# Editing a nanobody against a Thorarchaeota HEAT repeat protein

Target, a HEAT repeat domain-containing protein from a Thorarchaeota archaeon: MVDELLREIKSEDQQVVLNAIDRLGILPDSDATSALTACLKDPRYMVRLFAAVQLGERKDPSAIPSLIESLHDSSLFVRQTAAGALENIGGPKALAAVKKAEAEGLLLDELPDGIILGPV

Starting nanobody, numbered sequentially rather than by an antibody scheme: QVQLVESGGSLVQPGGSLRLSCAASGRAIIDYSVGWFRQAPGKEREFVAAISGGDGSTNYADSAKGRFTLSRDNTKNTVYLQMNSLKPDDTAVYYCAATLSKRGLYLLETYAYWGQGTQVTVSS

Backbone model:
């Protein structure tokens, strides 16, 4: 039942929340999509990142507006993951939003100090 | 939940070859980008190579270019890292990781799911 997962996503224990997000990701219930979009607002960036992954894997277009908002997340990694999720869902609105975010420099692959990385 | 299991790590002589496998379960890996990272004793985990979930493009760290090759077998839900011309400096635990992002694939923080690692030792 999704009700237990709805309680678990409110836990202070990050690992409990991440496990619940993974389980919500495979449920067919529309309540699962709503719960995952709520997780996109969690103060912990790992929770937001995992939620974006699962929303993208579900390929449910109802998540597109919330994922577009995540293109402006404070974490670069959440922004990049939301873009990947939108690309995986597809459709003109999702893809246009990713293109706009990229043009605005929100999705940049900036290198950490001292790390040698390949091209984008 | 995506579960990743690495295998294929072994002891090998310098100049030898190994093929590492990253087998995924729980989800089809075709939509995910998969990265390989390695960690030698006393060092930080570093990027080796990644294959993008989008167009399947590959990127390699300078230390891997020309020696390592990524491939993906969707029927086995597995990504392979072929490692040739191995050197003692390649000795490390090798980890695979997965993300839905198609960007920042060389950054540890991009990856949501991680395997437990496989040991590669290159020594005479």
């Amino acid at each position: 039942m999704v009700d237990e997962l709805l309680r678990e996503i409110k836990s202070e224990d990050q690992q409990v929340v991440l496990n619940a997000i993974d389980r919500l990701g495979i449920l067919p219930d529309s309540d699962a999509t709503s719960a995952l979009t709520a997780c996109l607002k969690d103060p912990r960036y790992m929770v937001r990142l995992f939620a974006a992954v699962q929303l993208g894997e579900r390929k449910d277009p109802s998540a597109i507006p919330s994922l577009i908002e995540s293109l402006h997340d404070s974490s670069l990694f959440v922004r990049q993951t939301a873009a990947g999720a939108l690309e995986n869902i597809g459709g003109p609105k999702a893809l246009a939003a990713v293109k706009k975010a990229e043009a605005e420099g929100l999705l940049l692959d900036e290198l950490p100090d001292g790390i040698i990385l390949g091209p984008v | 939940q995506v579960q990743l299991v690495e295998s294929g790590g072994s002891l090998v002589q310098p100049g030898g070859s190994l093929r590492l496998s990253c087998a995924a379960s729980g989800r089809a890996i075709i939509d995910y980008s998969v990265g390989w990272f390695r960690q030698a004793p006393g060092k930080e985990r570093e990027f080796v190579a990644a294959i993008s979930g989008g167009d399947g493009s590959t990127n390699y760290a300078d230390s891997a270019k020309g020696r390592f090759t990524l491939s993906r077998d969707n029927t086995k839900n597995t990504v392979y890292l072929q490692m040739n011309s191995l050197k003692p400096d390649d000795t490390a635990v090798y980890y695979c990781a997965a993300t839905l992002s198609k960007r920042g694939l060389y950054l540890l923080e991009t990856y949501a799911y991680w395997g437990q690692g496989t040991q590669v030792t290159v020594s005479s």

All structures and binding effects described here were predicted by computation, and none was measured in a laboratory.

## CDR3 and the neighboring binder loops

Trial 1 made the edit L107F in CDR3, where the leucine had rested against target F77. The predicted verdict on this variant was an improved binder, and it became the working design. The phenylalanine kept the same partner, and its larger, aromatic surface probably suited that ring better.

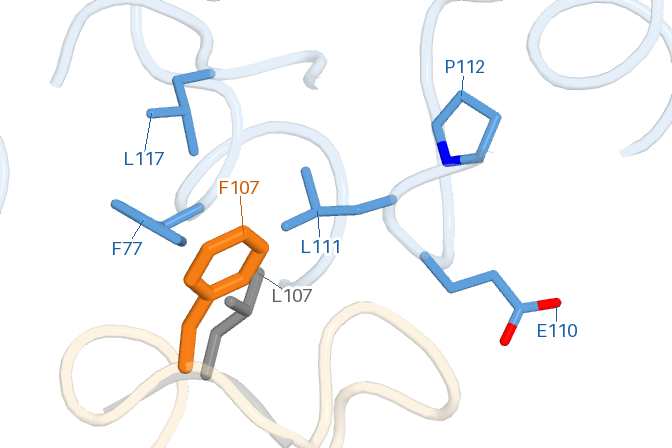
L107F near target F77, L111 and L117, with the old side chain in gray, the new one in orange and target residues in blue. Dashes in these pictures mark polar contacts in a single prediction; some don't hold up in repeat predictions, and the text doesn't count them.

Trial 2 tested D55G+A112S. Binder D55 in CDR2 had no consistent contact, while A112 in CDR3 sat against target F50. The pair scored as a predicted loss and was dropped. G55 made no consistent contact either, and S112 only grazed target L49, F50 and V53. A hydroxyl may have suited that nonpolar patch poorly, but the two edits were not separated.

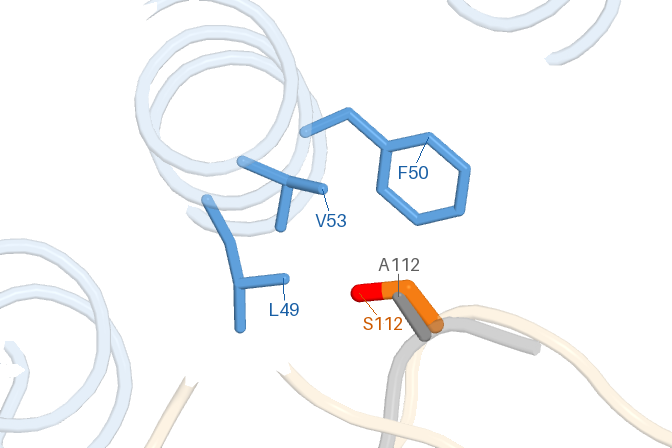
A112S beside target L49, F50 and V53.

Trial 3 applied S101Q to a CDR3 serine lying against target Q80. Given this edit, binding was expected to be greatly diminished, and the serine stayed. The complex could not be modelled reliably, leaving no new contacts to read. Glutamine was possibly too long for the space.

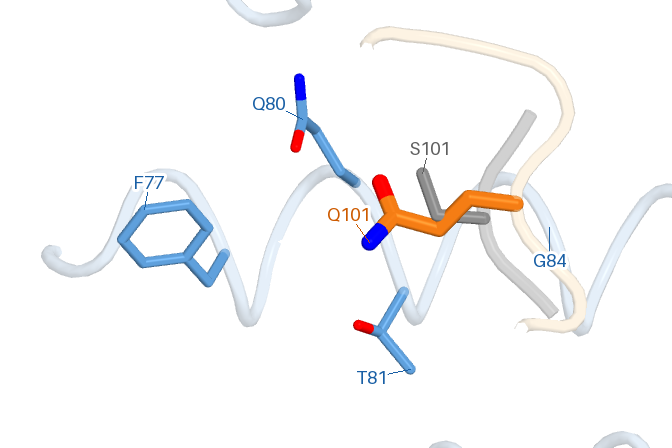
S101Q with target F77, Q80, T81 and G84.

Trial 4 introduced D31N in CDR1, where the aspartate had formed a salt bridge with target K59. Predicted affinity turned out higher, and D31N joined L107F in the working design. The asparagine gave up the bridge and lay against target N88. In the starting design D31 had also been close to target E57, so relief from charge repulsion may have outweighed the lost pairing.

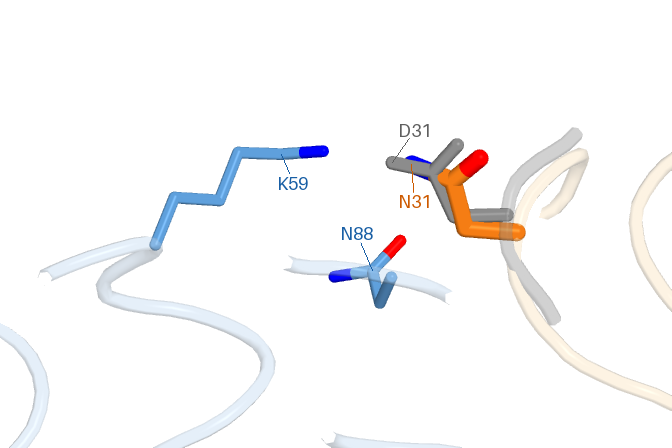
D31N with target K59 and N88.

## Target F77 and the loop around target L111

Trial 5 combined E109W+T110F in CDR3. Binder E109 had leaned on target F77, and T110 had brushed target L49, F77, Q80 and T81. Against this target the pair was computed to be strongly unfavorable and was discarded. No dependable bound arrangement emerged. Two adjacent bulky rings may have crowded the helical surface.

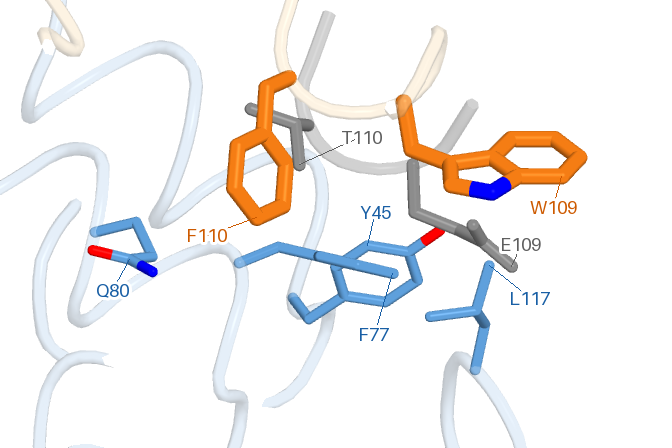
E109W+T110F among target Y45, F77, Q80 and L117.

Trial 6 considered F107G, removing the ring that touched target F77 and L117. Relative to the working design, modelled affinity was sharply lowered, so F107 remained. Glycine held no lasting contact. Together with the leucine comparison, this suggested that the position rewarded a large nonpolar surface, although glycine may also have loosened the loop.

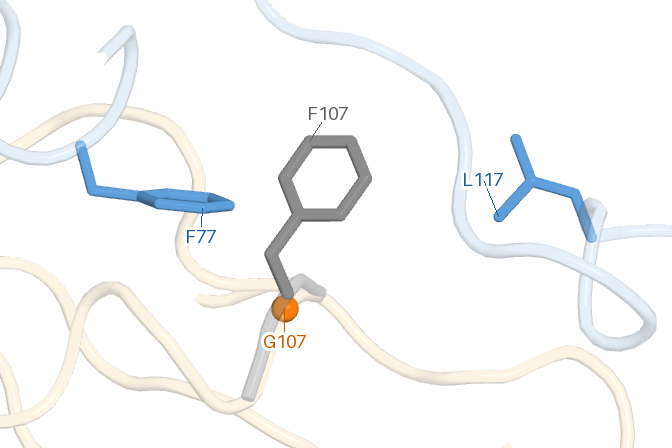
F107G beside target F77 and L117.

Trial 7 tried E109V at the binder glutamate resting on target F77. The predicted verdict was a badly impaired binder, and the edit was rejected. Valine touched target Y45 and F77, so its own contacts did not explain the drop. Elsewhere some packing was gained, but binder A112 left target F50, and binder Y106 and Y113 lost hydrogen bonds to the target's L111 backbone and D22, respectively. The branched side chain may have shifted CDR3.

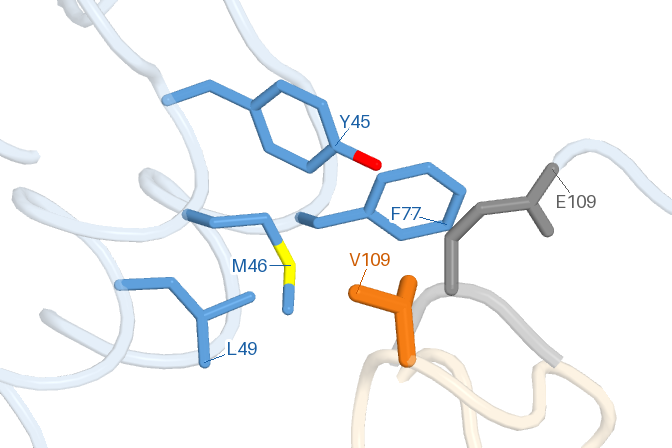
E109V with target Y45, M46, L49 and F77.

Trial 8 made the CDR3 edit Y106L. The tyrosine had lain against target E110 and L111 and hydrogen-bonded to their backbone. The edit scored as a loss in predicted binding and was not kept. Leucine found no stable partner, probably because it lacked both the ring's reach and the hydroxyl that engaged this loop.

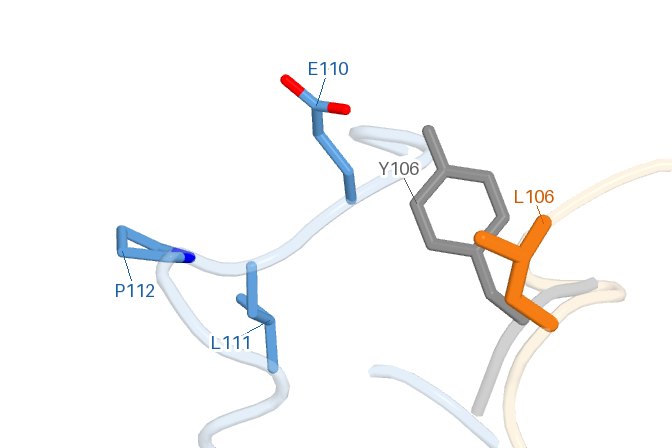
Y106L beside target E110, L111 and P112.

## The helical face around target E57 and Q80

Trial 9 tested Y32R+T110V. Binder Y32 in CDR1 had rested on target E57 and hydrogen-bonded to it, while T110 had only skimmed the surface around target F77. Given these edits, expected binding was severely diminished, and the pair was set aside. The binder's placement was too uncertain to reveal contacts, and this trial alone could not assign blame.

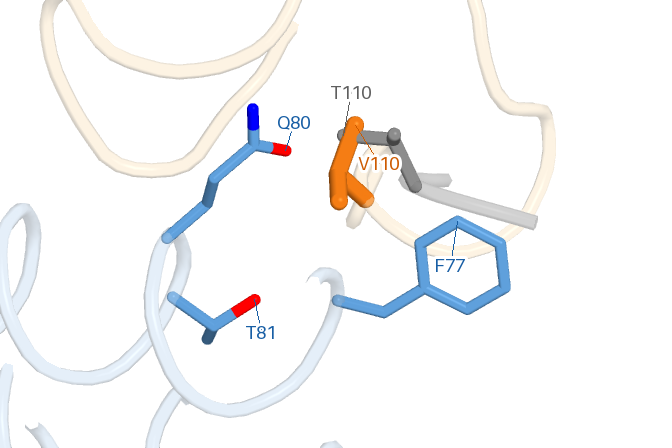
T110V with target F77, Q80 and T81.

Trial 10 applied L100I to the CDR3 leucine touching target V53 and G56. Predicted affinity turned out essentially unchanged, and the working design kept leucine. Isoleucine retained those partners and also reached target G84, A85 and N88. Either aliphatic shape apparently served, and the extra contacts brought no evident benefit.

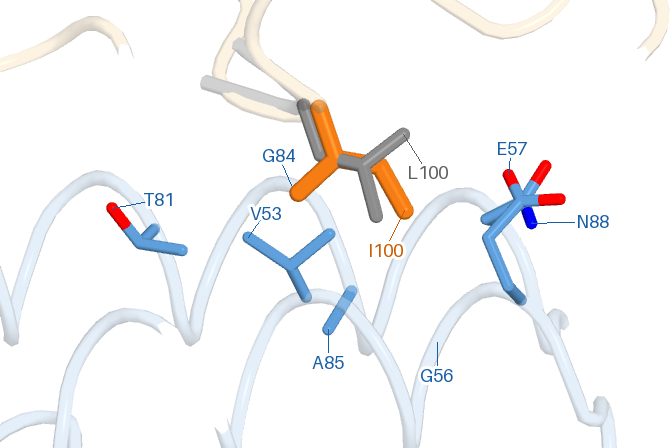
L100I among target V53, G56, G84, A85 and N88.

Trial 11 combined R27W+Y113R. Binder R27 in CDR1 had made a salt bridge with target E57 and a hydrogen bond to target Q54. Binder Y113 in CDR3 had hydrogen-bonded to target D22 and Q54 and touched target F50. The pair was predicted to be highly unfavorable and was dropped. W27 made no persistent contact, while R113 formed a salt bridge with target D22. That bridge seemingly could not replace the lost polar network, though each edit's share remained unknown.

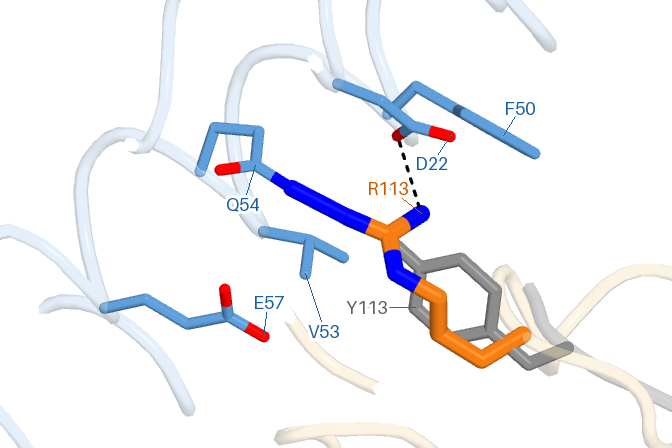
Y113R near target D22, F50 and Q54.

Trial 12 considered S101T, adding a methyl group to the serine beside target Q80. Relative to the working design, computed affinity was greatly lowered, and serine was retained. Threonine still touched target Q80 and even hydrogen-bonded to its backbone, so the contacts did not explain the result. Alongside S101Q, it suggested little tolerance for extra bulk here.

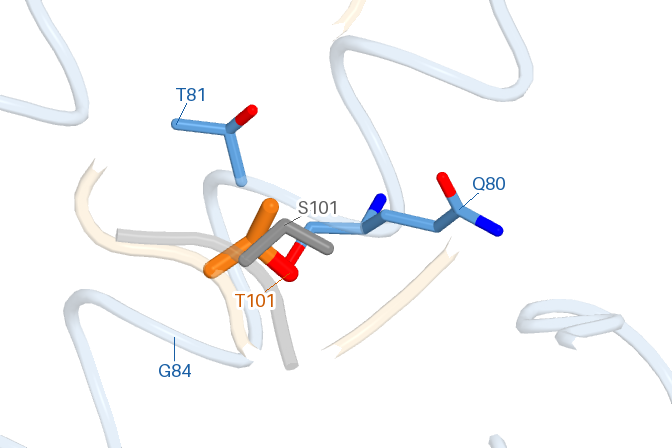
S101T beside target Q80, T81 and G84.

## Paired sites across the target's helices, loops and strand

Trial 13 tried N31G+Y106P. Binder N31 had touched target N88, and Y106 had engaged target E110 and L111. The predicted verdict was a severely impaired binder, and neither edit was kept. No trustworthy model of the complex resulted. Proline removed the ring and hydroxyl and may have bent CDR3, but the glycine could also have contributed.

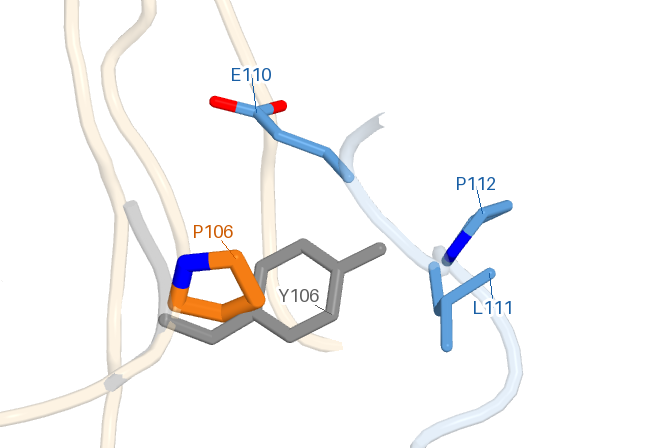
Y106P, laid onto the earlier design's pose, with target E110, L111 and P112.

Trial 14 tested Y32R+L100I, changing the tyrosine bonded to target E57 and the leucine against target V53 and G56. The pair scored as a large predicted loss and was discarded. Its contacts could not be determined reliably. Because L100I alone had been neutral, Y32R was the likely cause, consistent with trial 9. A positive charge apparently could not substitute for tyrosine's shape, even beside a glutamate.

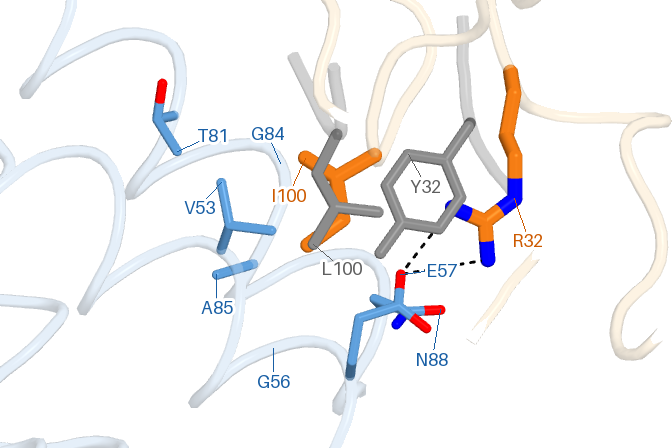
Y32R+L100I with target V53, G56, E57 and N88.

Trial 15 combined R27Y+R103T. Binder R27 had engaged target Q54 and E57, while R103 in CDR3 had lain along target Q80 and L107 and formed salt bridges with target E87 and E102. Given these edits, binding was expected to be much diminished, so both arginines stayed. No convincing bound structure was obtained. Removing two positive charges from an acidic surface was a plausible cause, though neither edit was tested alone.

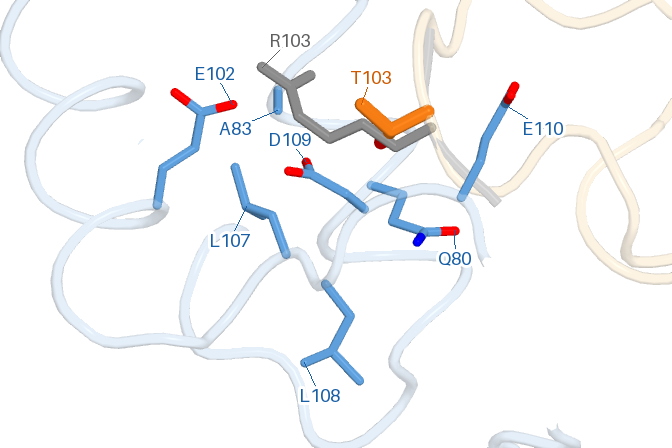
R103T, laid onto the earlier design's pose, near target Q80, E102 and L107.

Trial 16 introduced N59Y+T110V. Binder N59 in CDR2 had lacked a regular partner, and T110 had only grazed target L49, F77, Q80 and T81. Predicted affinity turned out higher, and both edits entered the working design. Y59 settled against target L117 and V110 against target F77, while binder Y106 lost its packing with target E110. Added nonpolar contact probably helped, but neither edit could be credited separately.

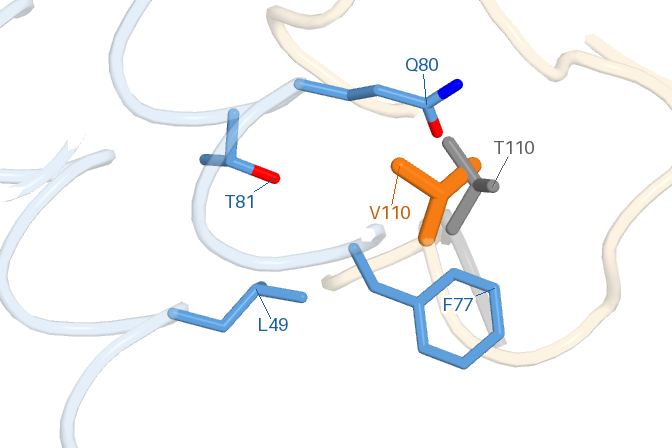
T110V among target L49, F77, Q80 and T81.

## The whole interface

The best design carried D31N+N59Y+L107F+V110's parent edit T110V, and was predicted to bind far better than the start, with a confidently modelled interface.

Final sequence: QVQLVESGGSLVQPGGSLRLSCAASGRAIINYSVGWFRQAPGKEREFVAAISGGDGSTYYADSAKGRFTLSRDNTKNTVYLQMNSLKPDDTAVYYCAATLSKRGLYFLEVYAYWGQGTQVTVSS

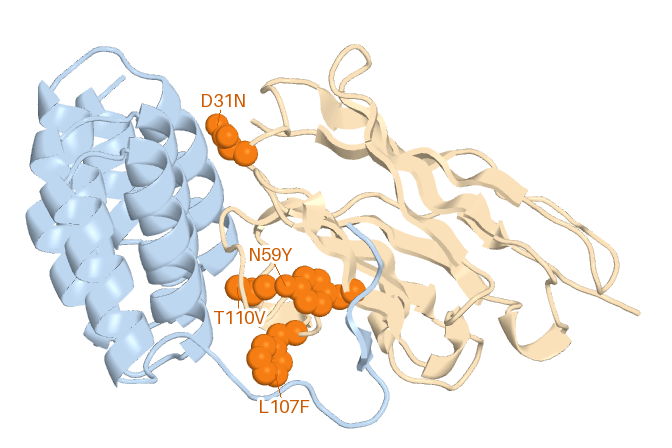
The final complex, with the target in pale blue, the binder in pale orange and the side chains that differ from the start as orange spheres.

The predictions favored a binder that covered the nonpolar surface around target F77 and L117, using an aromatic ring at binder position 107 and the Y59 and V110 pair. Nearby, binder T58, Y60 and D62 made backbone hydrogen bonds with target G118, I116 and G114. Facing the acidic helices, the favored binder kept arginines at 27 and 103 and hydrogen-bonding tyrosines at 32 and 113, although that evidence came from paired edits. Single edits supported neutral asparagine at 31, either leucine or isoleucine at 100, small serine at 101, tyrosine at 106 and glutamate over valine at 109.

The predictions argued against enlarging binder position 101, removing the rings at 106 or 107, placing bulky aromatics at both 109 and 110, and trading interface tyrosines for arginine simply because an acidic residue lay nearby.